Nanobody edits against a Gordonia amarae Mce family protein

The starting design was a 112-residue nanobody modelled against helices of an Mce family protein from Gordonia amarae. All structures and binding effects described here are predictions, not experimental findings. Numbering is sequential along each chain and follows no antibody scheme.

Target sequence: MLFTGNGDDDEAGRAQALAAATTGVTTMLTADPADAEGFADRVIGTSAGQRRDQLTAARDSLIDAARGLATPSTGNVIVAGLRSDPTDGDAEGSTAQALLVAEASDPELVGSTAQGDRITLSVRLLRTADGWRITGAVPVKAGS

Starting nanobody: EVQLVESGGGLVQAGGSLRLSCVASGITEDLVFMAWYRQPPGNERDWVATIRTGSTSYADSVKGRFTVSRDNAKNTLYLQMNSLEPEDTATYYCWDLVRAIWGQGTLVTVSS

Structure prediction before any mutation:
Amino acid sequence: MLFTGNGDDDEAGRAQALAAATTGVTTMLTADPADAEGFADRVIGTSAGQRRDQLTAARDSLIDAARGLATPSTGNVIVAGLRSDPTDGDAEGSTAQALLVAEASDPELVGSTAQGDRITLSVRLLRTADGWRITGAVPVKAGS
Amino acid sequence: EVQLVESGGGLVQAGGSLRLSCVASGITEDLVFMAWYRQPPGNERDWVATIRTGSTSYADSVKGRFTVSRDNAKNTLYLQMNSLEPEDTATYYCWDLVRAIWGQGTLVTVSS
């Protein structure tokens, strides 16, 4: 019996985890005061686990964050890479960690006080039944 | 890990004042995007105030009476509550939006 490699699951898991991290970070950095409820729902939608539950409980804080902007915020991910491979490929329950470098007009939306608009984020991810979602996203200091 | 601990709650008569504190521990970054919430007895948790580096915002019911502030050197968020009313009775929670974590709460009881 030849083994059936799971290299395709590993590659799919890596690609899908990175895509979810990229989408989630971009979502957190993209806020329009004219659609503050949409912003809140999108940020919650990219989240899973305790993060999703807690953001749902504090949905008004996300709405207030977007509503308080003088102009729409935008952001984009410059580079993303996994710090750890998915623990179980692309299977439900698999977890991964990513490191992202992003630029943003309002870095505080992801907790960054960095000078300029470049941000480095550590992102934790979980493969749910509906795909990969973020379970944590925090800024990290670049080269301290 | 990162923890938020509220303090300063207690019993106060209507018209009185209290100052709540929220101390963050296990933090390696400044507190940036923080809020206060409150949960009146038998009710849902309500937003009270938000603070970020250059701005604050407040629920209509507390504007002019409550002031949120912070001291990043002490990793502490404050809520100054003046002209307290019985409807301000609630458990008050500190919320870190970025890390998506709550404190355990501090009870404020305003008697008439």
């Amino acid at each position: 019996m030849l083994f059936t490699g799971n290299g395709d699951d590993d590659e799919a898991g890596r690609a899908q985890a990175l895509a979810a991290a990229t989408t989630g970070v971009t979502t957190m950095l993209t806020a329009d005061p004219a659609d503050a409820e949409g912003f809140a729902d999108r940020v919650i939608g990219t989240s899973a686990g305790q993060r999703r539950d807690q953001l749902t409980a504090a949905r008004d804080s996300l709405i207030d964050a977007a509503r308080g902007l003088a102009t729409p915020s935008t952001g984009n991910v410059i580079v993303a890479g996994l710090r750890s491979d998915p623990t179980d490929g692309d299977a439900e329950g698999s977890t991964a960690q990513a490191l992202l470098v992003a630029e943003a007009s309002d870095p505080e939306l992801v907790g960054s006080t960095a000078q300029g608009d470049r941000i480095t984020l550590s992102v934790r991810l979980l493969r749910t039944a509906d795909g990969w979602r973020i379970t944590g996203a925090v800024p990290v200091k670049a080269g301290s | 890990e990162v923890q938020l601990v509220e303090s300063g709650g207690g019993l106060v008569q209507a018209g009185g004042s209290l100052r709540l504190s929220c101390v963050a521990s296990g933090i390696t970054e400044d507190l940036v995007f923080m809020a206060w919430y409150r949960q009146p007895p038998g009710n849902e948790r309500d937003w009270v105030a938000t603070i970020r580096t250059g701005s604050t915002s407040y629920a209509d019911s507390v504007k002019g009476r409550f002031t949120v502030s912070r001291d990043n050197a002490k990793n502490t968020l404050y809520l100054q509550m003046n002209s307290l009313e019985p409807e301000d009775t609630a458990t008050y929670y500190c919320w870190d939006l970025v890390r998506a974590i709550w404190g355990q709460g501090t009870l404020v009881t305003v008697s008439s």

The binder's framework residues Y37, W47 and W102, with W95 and L97 of CDR3, lay along the target's helical stretch from Q54 to D64. In CDR2, T50 and S57 hydrogen-bonded to target D64, while R52 formed salt bridges with target D106 and E108. In CDR1, F33 rested on target A65 and E29 on target K141.

Round 1 made the CDR1 edit E29D, and the predicted outcome for target engagement was essentially no change. The shorter aspartate kept the negative charge and still lay against target K141, so side-chain length seemed to matter little. The starting design remained the working design.

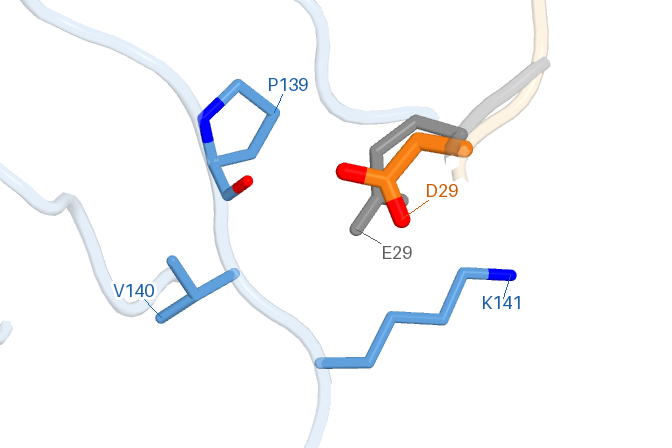
E29D beside target P139, V140 and K141, with the old side chain gray, the new one orange and the target blue. Throughout, dashed lines are the polar contacts of just the one model drawn; the text goes by what most predictions agree on, which may be fewer bonds.

For the W95T variant in round 2, predicted binding strength grew. In CDR3, W95 had packed against target Q54, L55 and A58 and hydrogen-bonded to S61, whereas threonine made no lasting contact. Binder Y37 gained a hydrogen bond to target S61 and W102 gained one to the target's Q54 backbone, although L97 lost touch with target L62. Removing the bulky ring may have let the framework settle against the helix. W95T entered the working design.

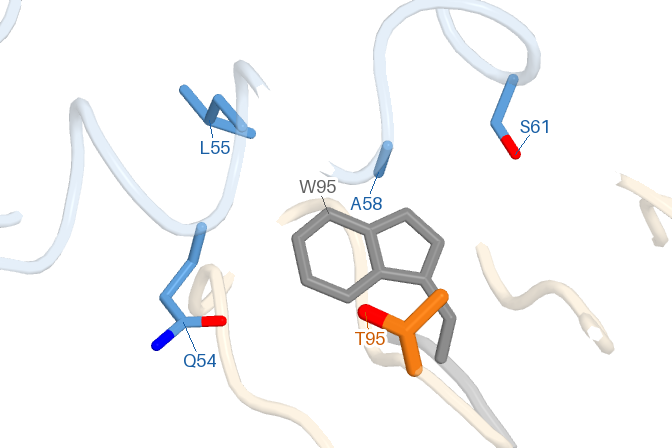
W95T with target Q54, L55, A58 and S61.

Round 3 evaluated L97Y in CDR3, and the computed call was strongly unfavorable. Tyrosine lay on target S61 as leucine had, but binder W102 lost its hydrogen bonds to target Q54. The larger ring may have disturbed the seating of the helix.

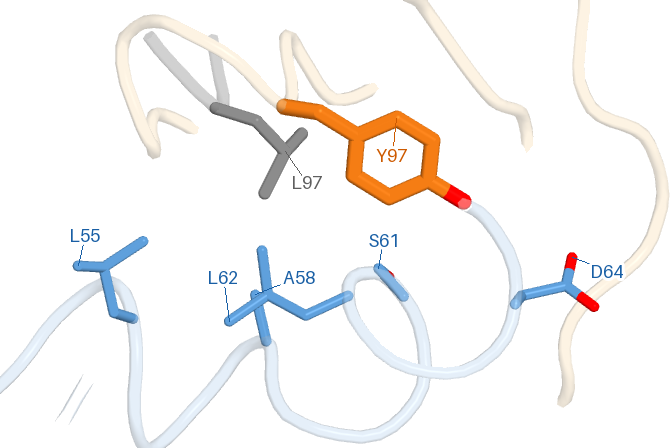
L97Y with target L55, A58, S61, L62 and D64.

With L97S applied in round 4, predicted binding was greatly reduced. Where leucine had rested on target S61, serine only grazed L55, A58 and S61. A small polar group probably left the space underfilled.

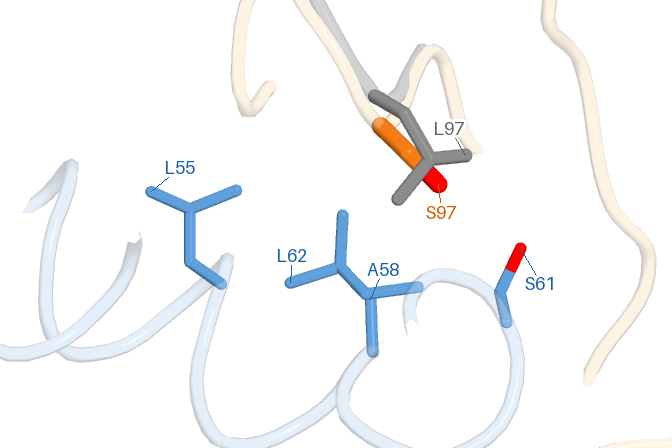
L97S with target L55, A58, S61 and L62.

When the binder took on L97H in round 5, its modelled engagement was severely impaired. Histidine merely brushed target S61 and L62. Binder V32 picked up target T113, but hydrogen bonds were lost from Y37 to target S61, S57 to target D64 and W102 to the target's Q54 backbone. A polar ring appeared to be a poor substitute for leucine's aliphatic branch.

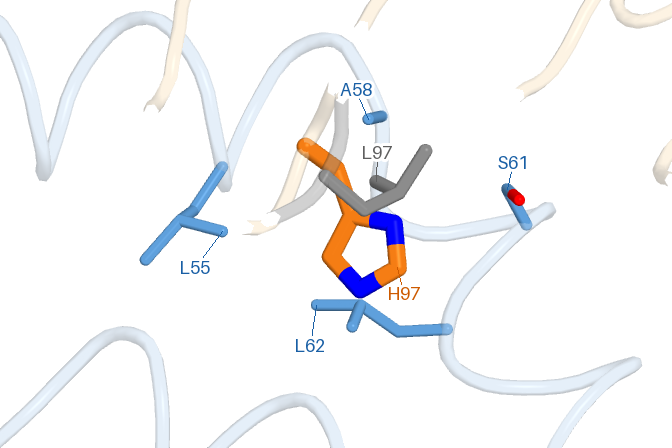
L97H with target L55, A58, S61 and L62.

The predicted outcome of E29Y in round 6 was a large loss. Glutamate had lain against target K141, while tyrosine found no stable partner. Giving up a negative charge near that lysine may have contributed.

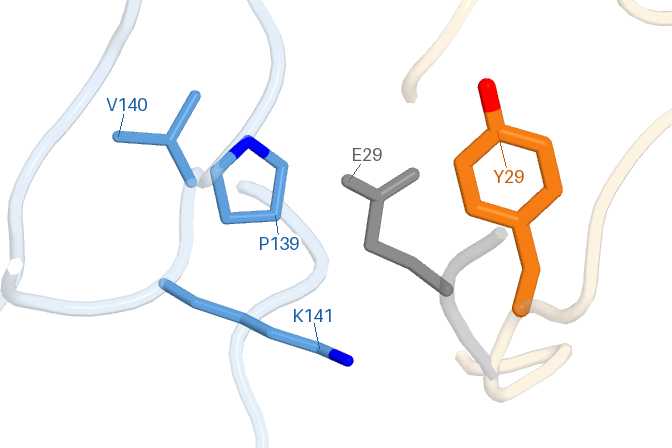
E29Y with target P139, V140 and K141.

For the E29R variant in round 7, computed binding strength shrank sharply. Arginine also lost the contact with target K141 and placed a positive charge near it. Since aspartate had been tolerated, the position seemed to prefer an acid, although the modelled contact had been packing rather than a salt bridge.

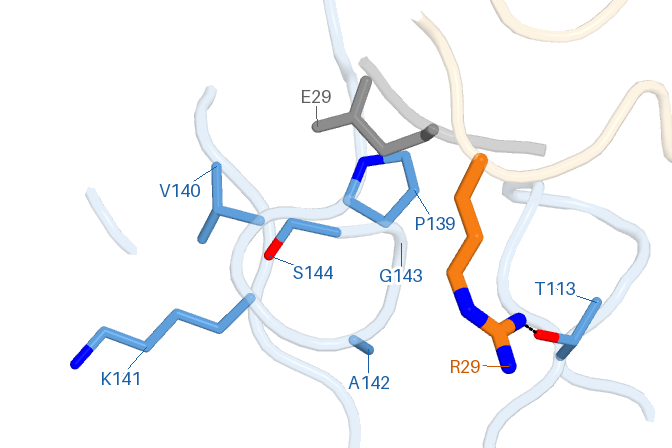
E29R with target T113 and P139 through S144.

Round 8 tested R52K in CDR2, and the prediction was unfavorable. Arginine had bridged target D106 and E108, whereas lysine paired only with E108 and leaned on A65. Neighboring binder T53 traded its hydrogen bonds to target E108 for packing, and T50 gained a bond to target S61. Arginine's broad guanidinium group probably spanned the acids in a way that lysine's amine could not.

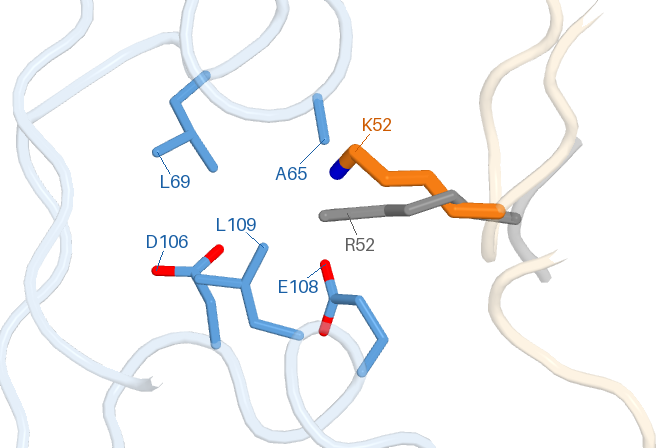
R52K with target A65, L69, D106, E108 and L109.

With S57M applied in CDR2 in round 9, expected binding was reduced. Serine's hydroxyl had hydrogen-bonded to target D64, which methionine hardly reached. Binder W47 gained a bond to that aspartate and T50 engaged target S61, while Y37 stopped packing on S61. The rearrangement apparently did not make up for the missing hydroxyl.

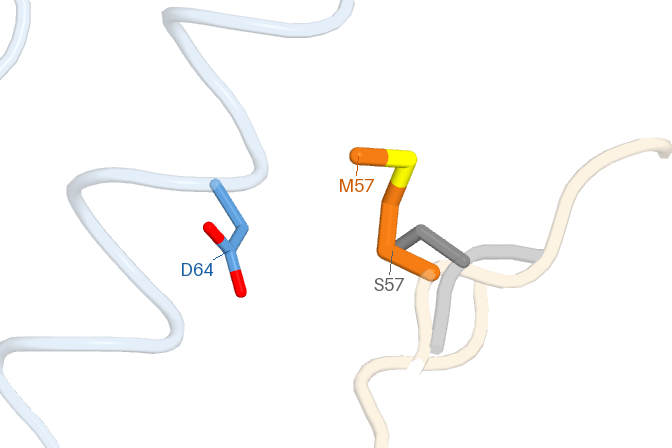
S57M with target D64.

When the binder took on G54S in round 10, its predicted engagement was enhanced. Neither glycine nor serine at this CDR2 position held a contact with the target, so the contacts did not explain the gain. Serine may have restrained the loop, since it allows fewer backbone conformations. G54S joined W95T in the working design.

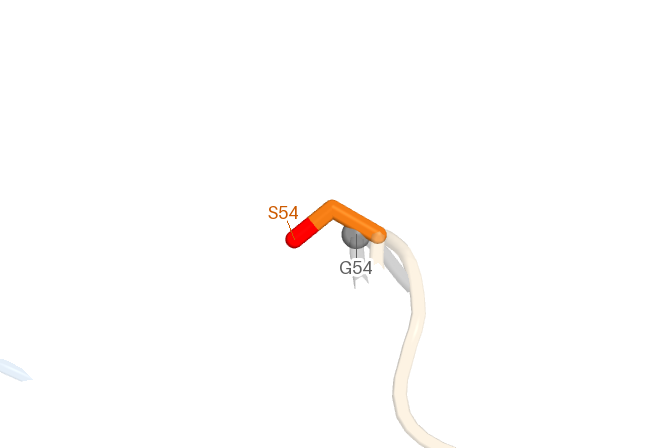
G54S, with no target residue close enough to be drawn.

Round 11 tried L97Y on this updated design, and the computed outcome was a large loss. Tyrosine reached beyond leucine's partner, target S61, to D64 and A65. However, binder F33 lost its packing on target L62, T50 its hydrogen bond to target D64, and W102 a bond to target Q54. The ring seemed to win its extra contact at its neighbors' expense.

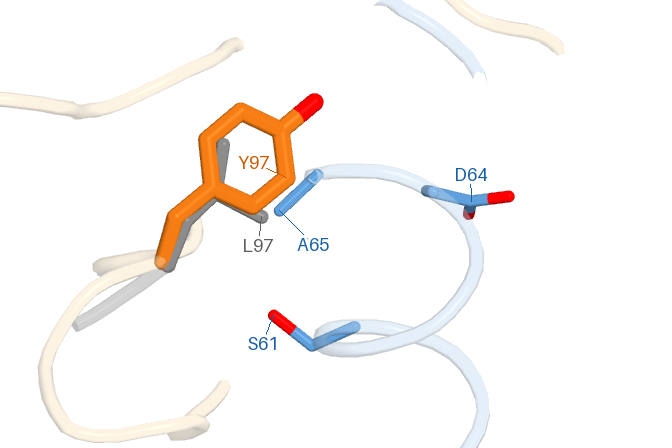
L97Y with target S61, D64 and A65, the old binder laid onto the new pose.

For the F33Y variant in round 12, predicted binding strength fell steeply. In the working design, this CDR1 phenylalanine packed against target L62, A65 and L109. Tyrosine kept A65 and L109 and hydrogen-bonded to the target's S61 backbone, but it lost L62, and binder T50 lost its bond to target D64. The added hydroxyl probably fitted poorly in this nonpolar patch.

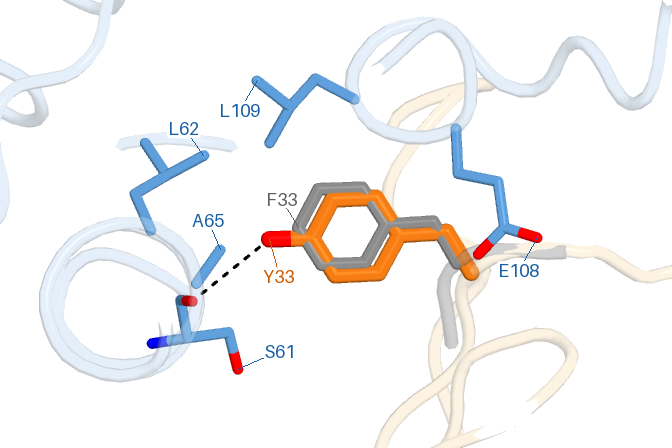
F33Y with target S61, L62, A65, E108 and L109.

Round 13 evaluated L97Q, and the modelled call was strongly unfavorable. Glutamine retained leucine's packing on target S61 and added a hydrogen bond to the target's A58 backbone, while binder T50 lost its bond to target D64. The new bond may not have repaid the cost of burying a polar amide.

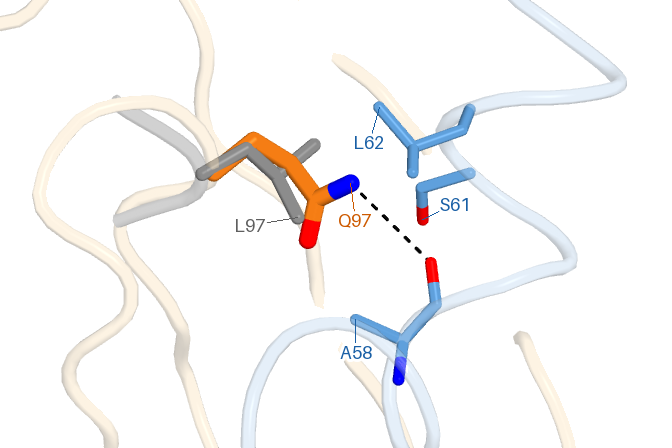
L97Q with target A58, S61 and L62.

With R52H applied in round 14, predicted binding was reduced. Histidine still touched target E108 but lost the salt bridges to it and to D106. Binder T53 lost its backbone bond to target E108, T50 switched from target D64 to S61, and F33 left target L109, although L97 gained target L62. Shorter and mostly uncharged, histidine probably could not serve the acidic pair.

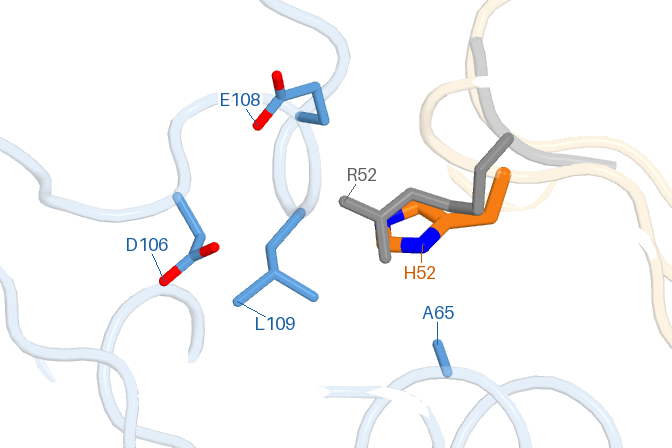
R52H with target A65, D106, E108 and L109.

When the binder took on L97P in round 15, its expected engagement was impaired. Proline kept the contact with target S61. Binder E29 gained hydrogen bonds to target T113 and V98 shifted from target G111 to L109, while F33 lost target L62 and T50 its bond to target D64. Proline's nonpolar character may explain why it cost less than the other replacements, though its rigid ring could have reshaped the loop.

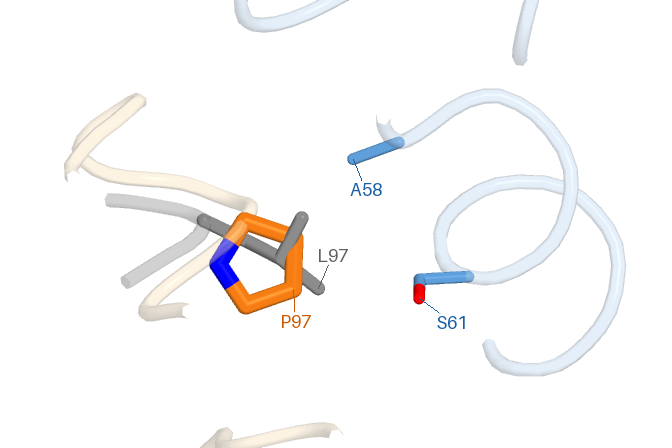
L97P with target A58 and S61.

The best design overall carried W95T and G54S. It was predicted to bind far better than the start, with a confidently modelled interface.

Final nanobody: EVQLVESGGGLVQAGGSLRLSCVASGITEDLVFMAWYRQPPGNERDWVATIRTSSTSYADSVKGRFTVSRDNAKNTLYLQMNSLEPEDTATYYCTDLVRAIWGQGTLVTVSS

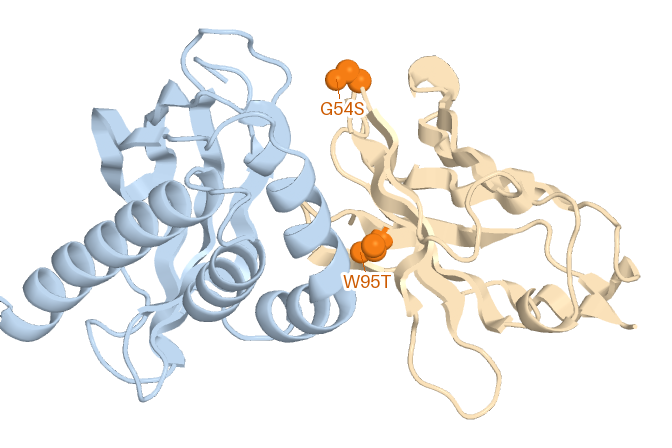
The final complex, with the target pale blue, the binder pale orange and the side chains that differ from the start as orange spheres.

The predictions favored a binder that laid Y37, W47 and W102 along the target's Q54 to D64 stretch, with V32 and V98 near target G111, although those binder positions were never varied. Among the tested positions, they favored phenylalanine at 33 against target L62, A65 and L109, arginine at 52 for target D106 and E108, serine at 57 for target D64, and leucine at 97 against target S61. Threonine outdid tryptophan at binder position 95, and serine outdid glycine at 54, without either holding a target contact. An acid was preferred at binder position 29, though its contact with target K141 did not persist in the final model. The changes to avoid were polar or aromatic side chains or proline at 97, an added hydroxyl at 33, lysine or histidine at 52, methionine at 57, and tyrosine or arginine at 29.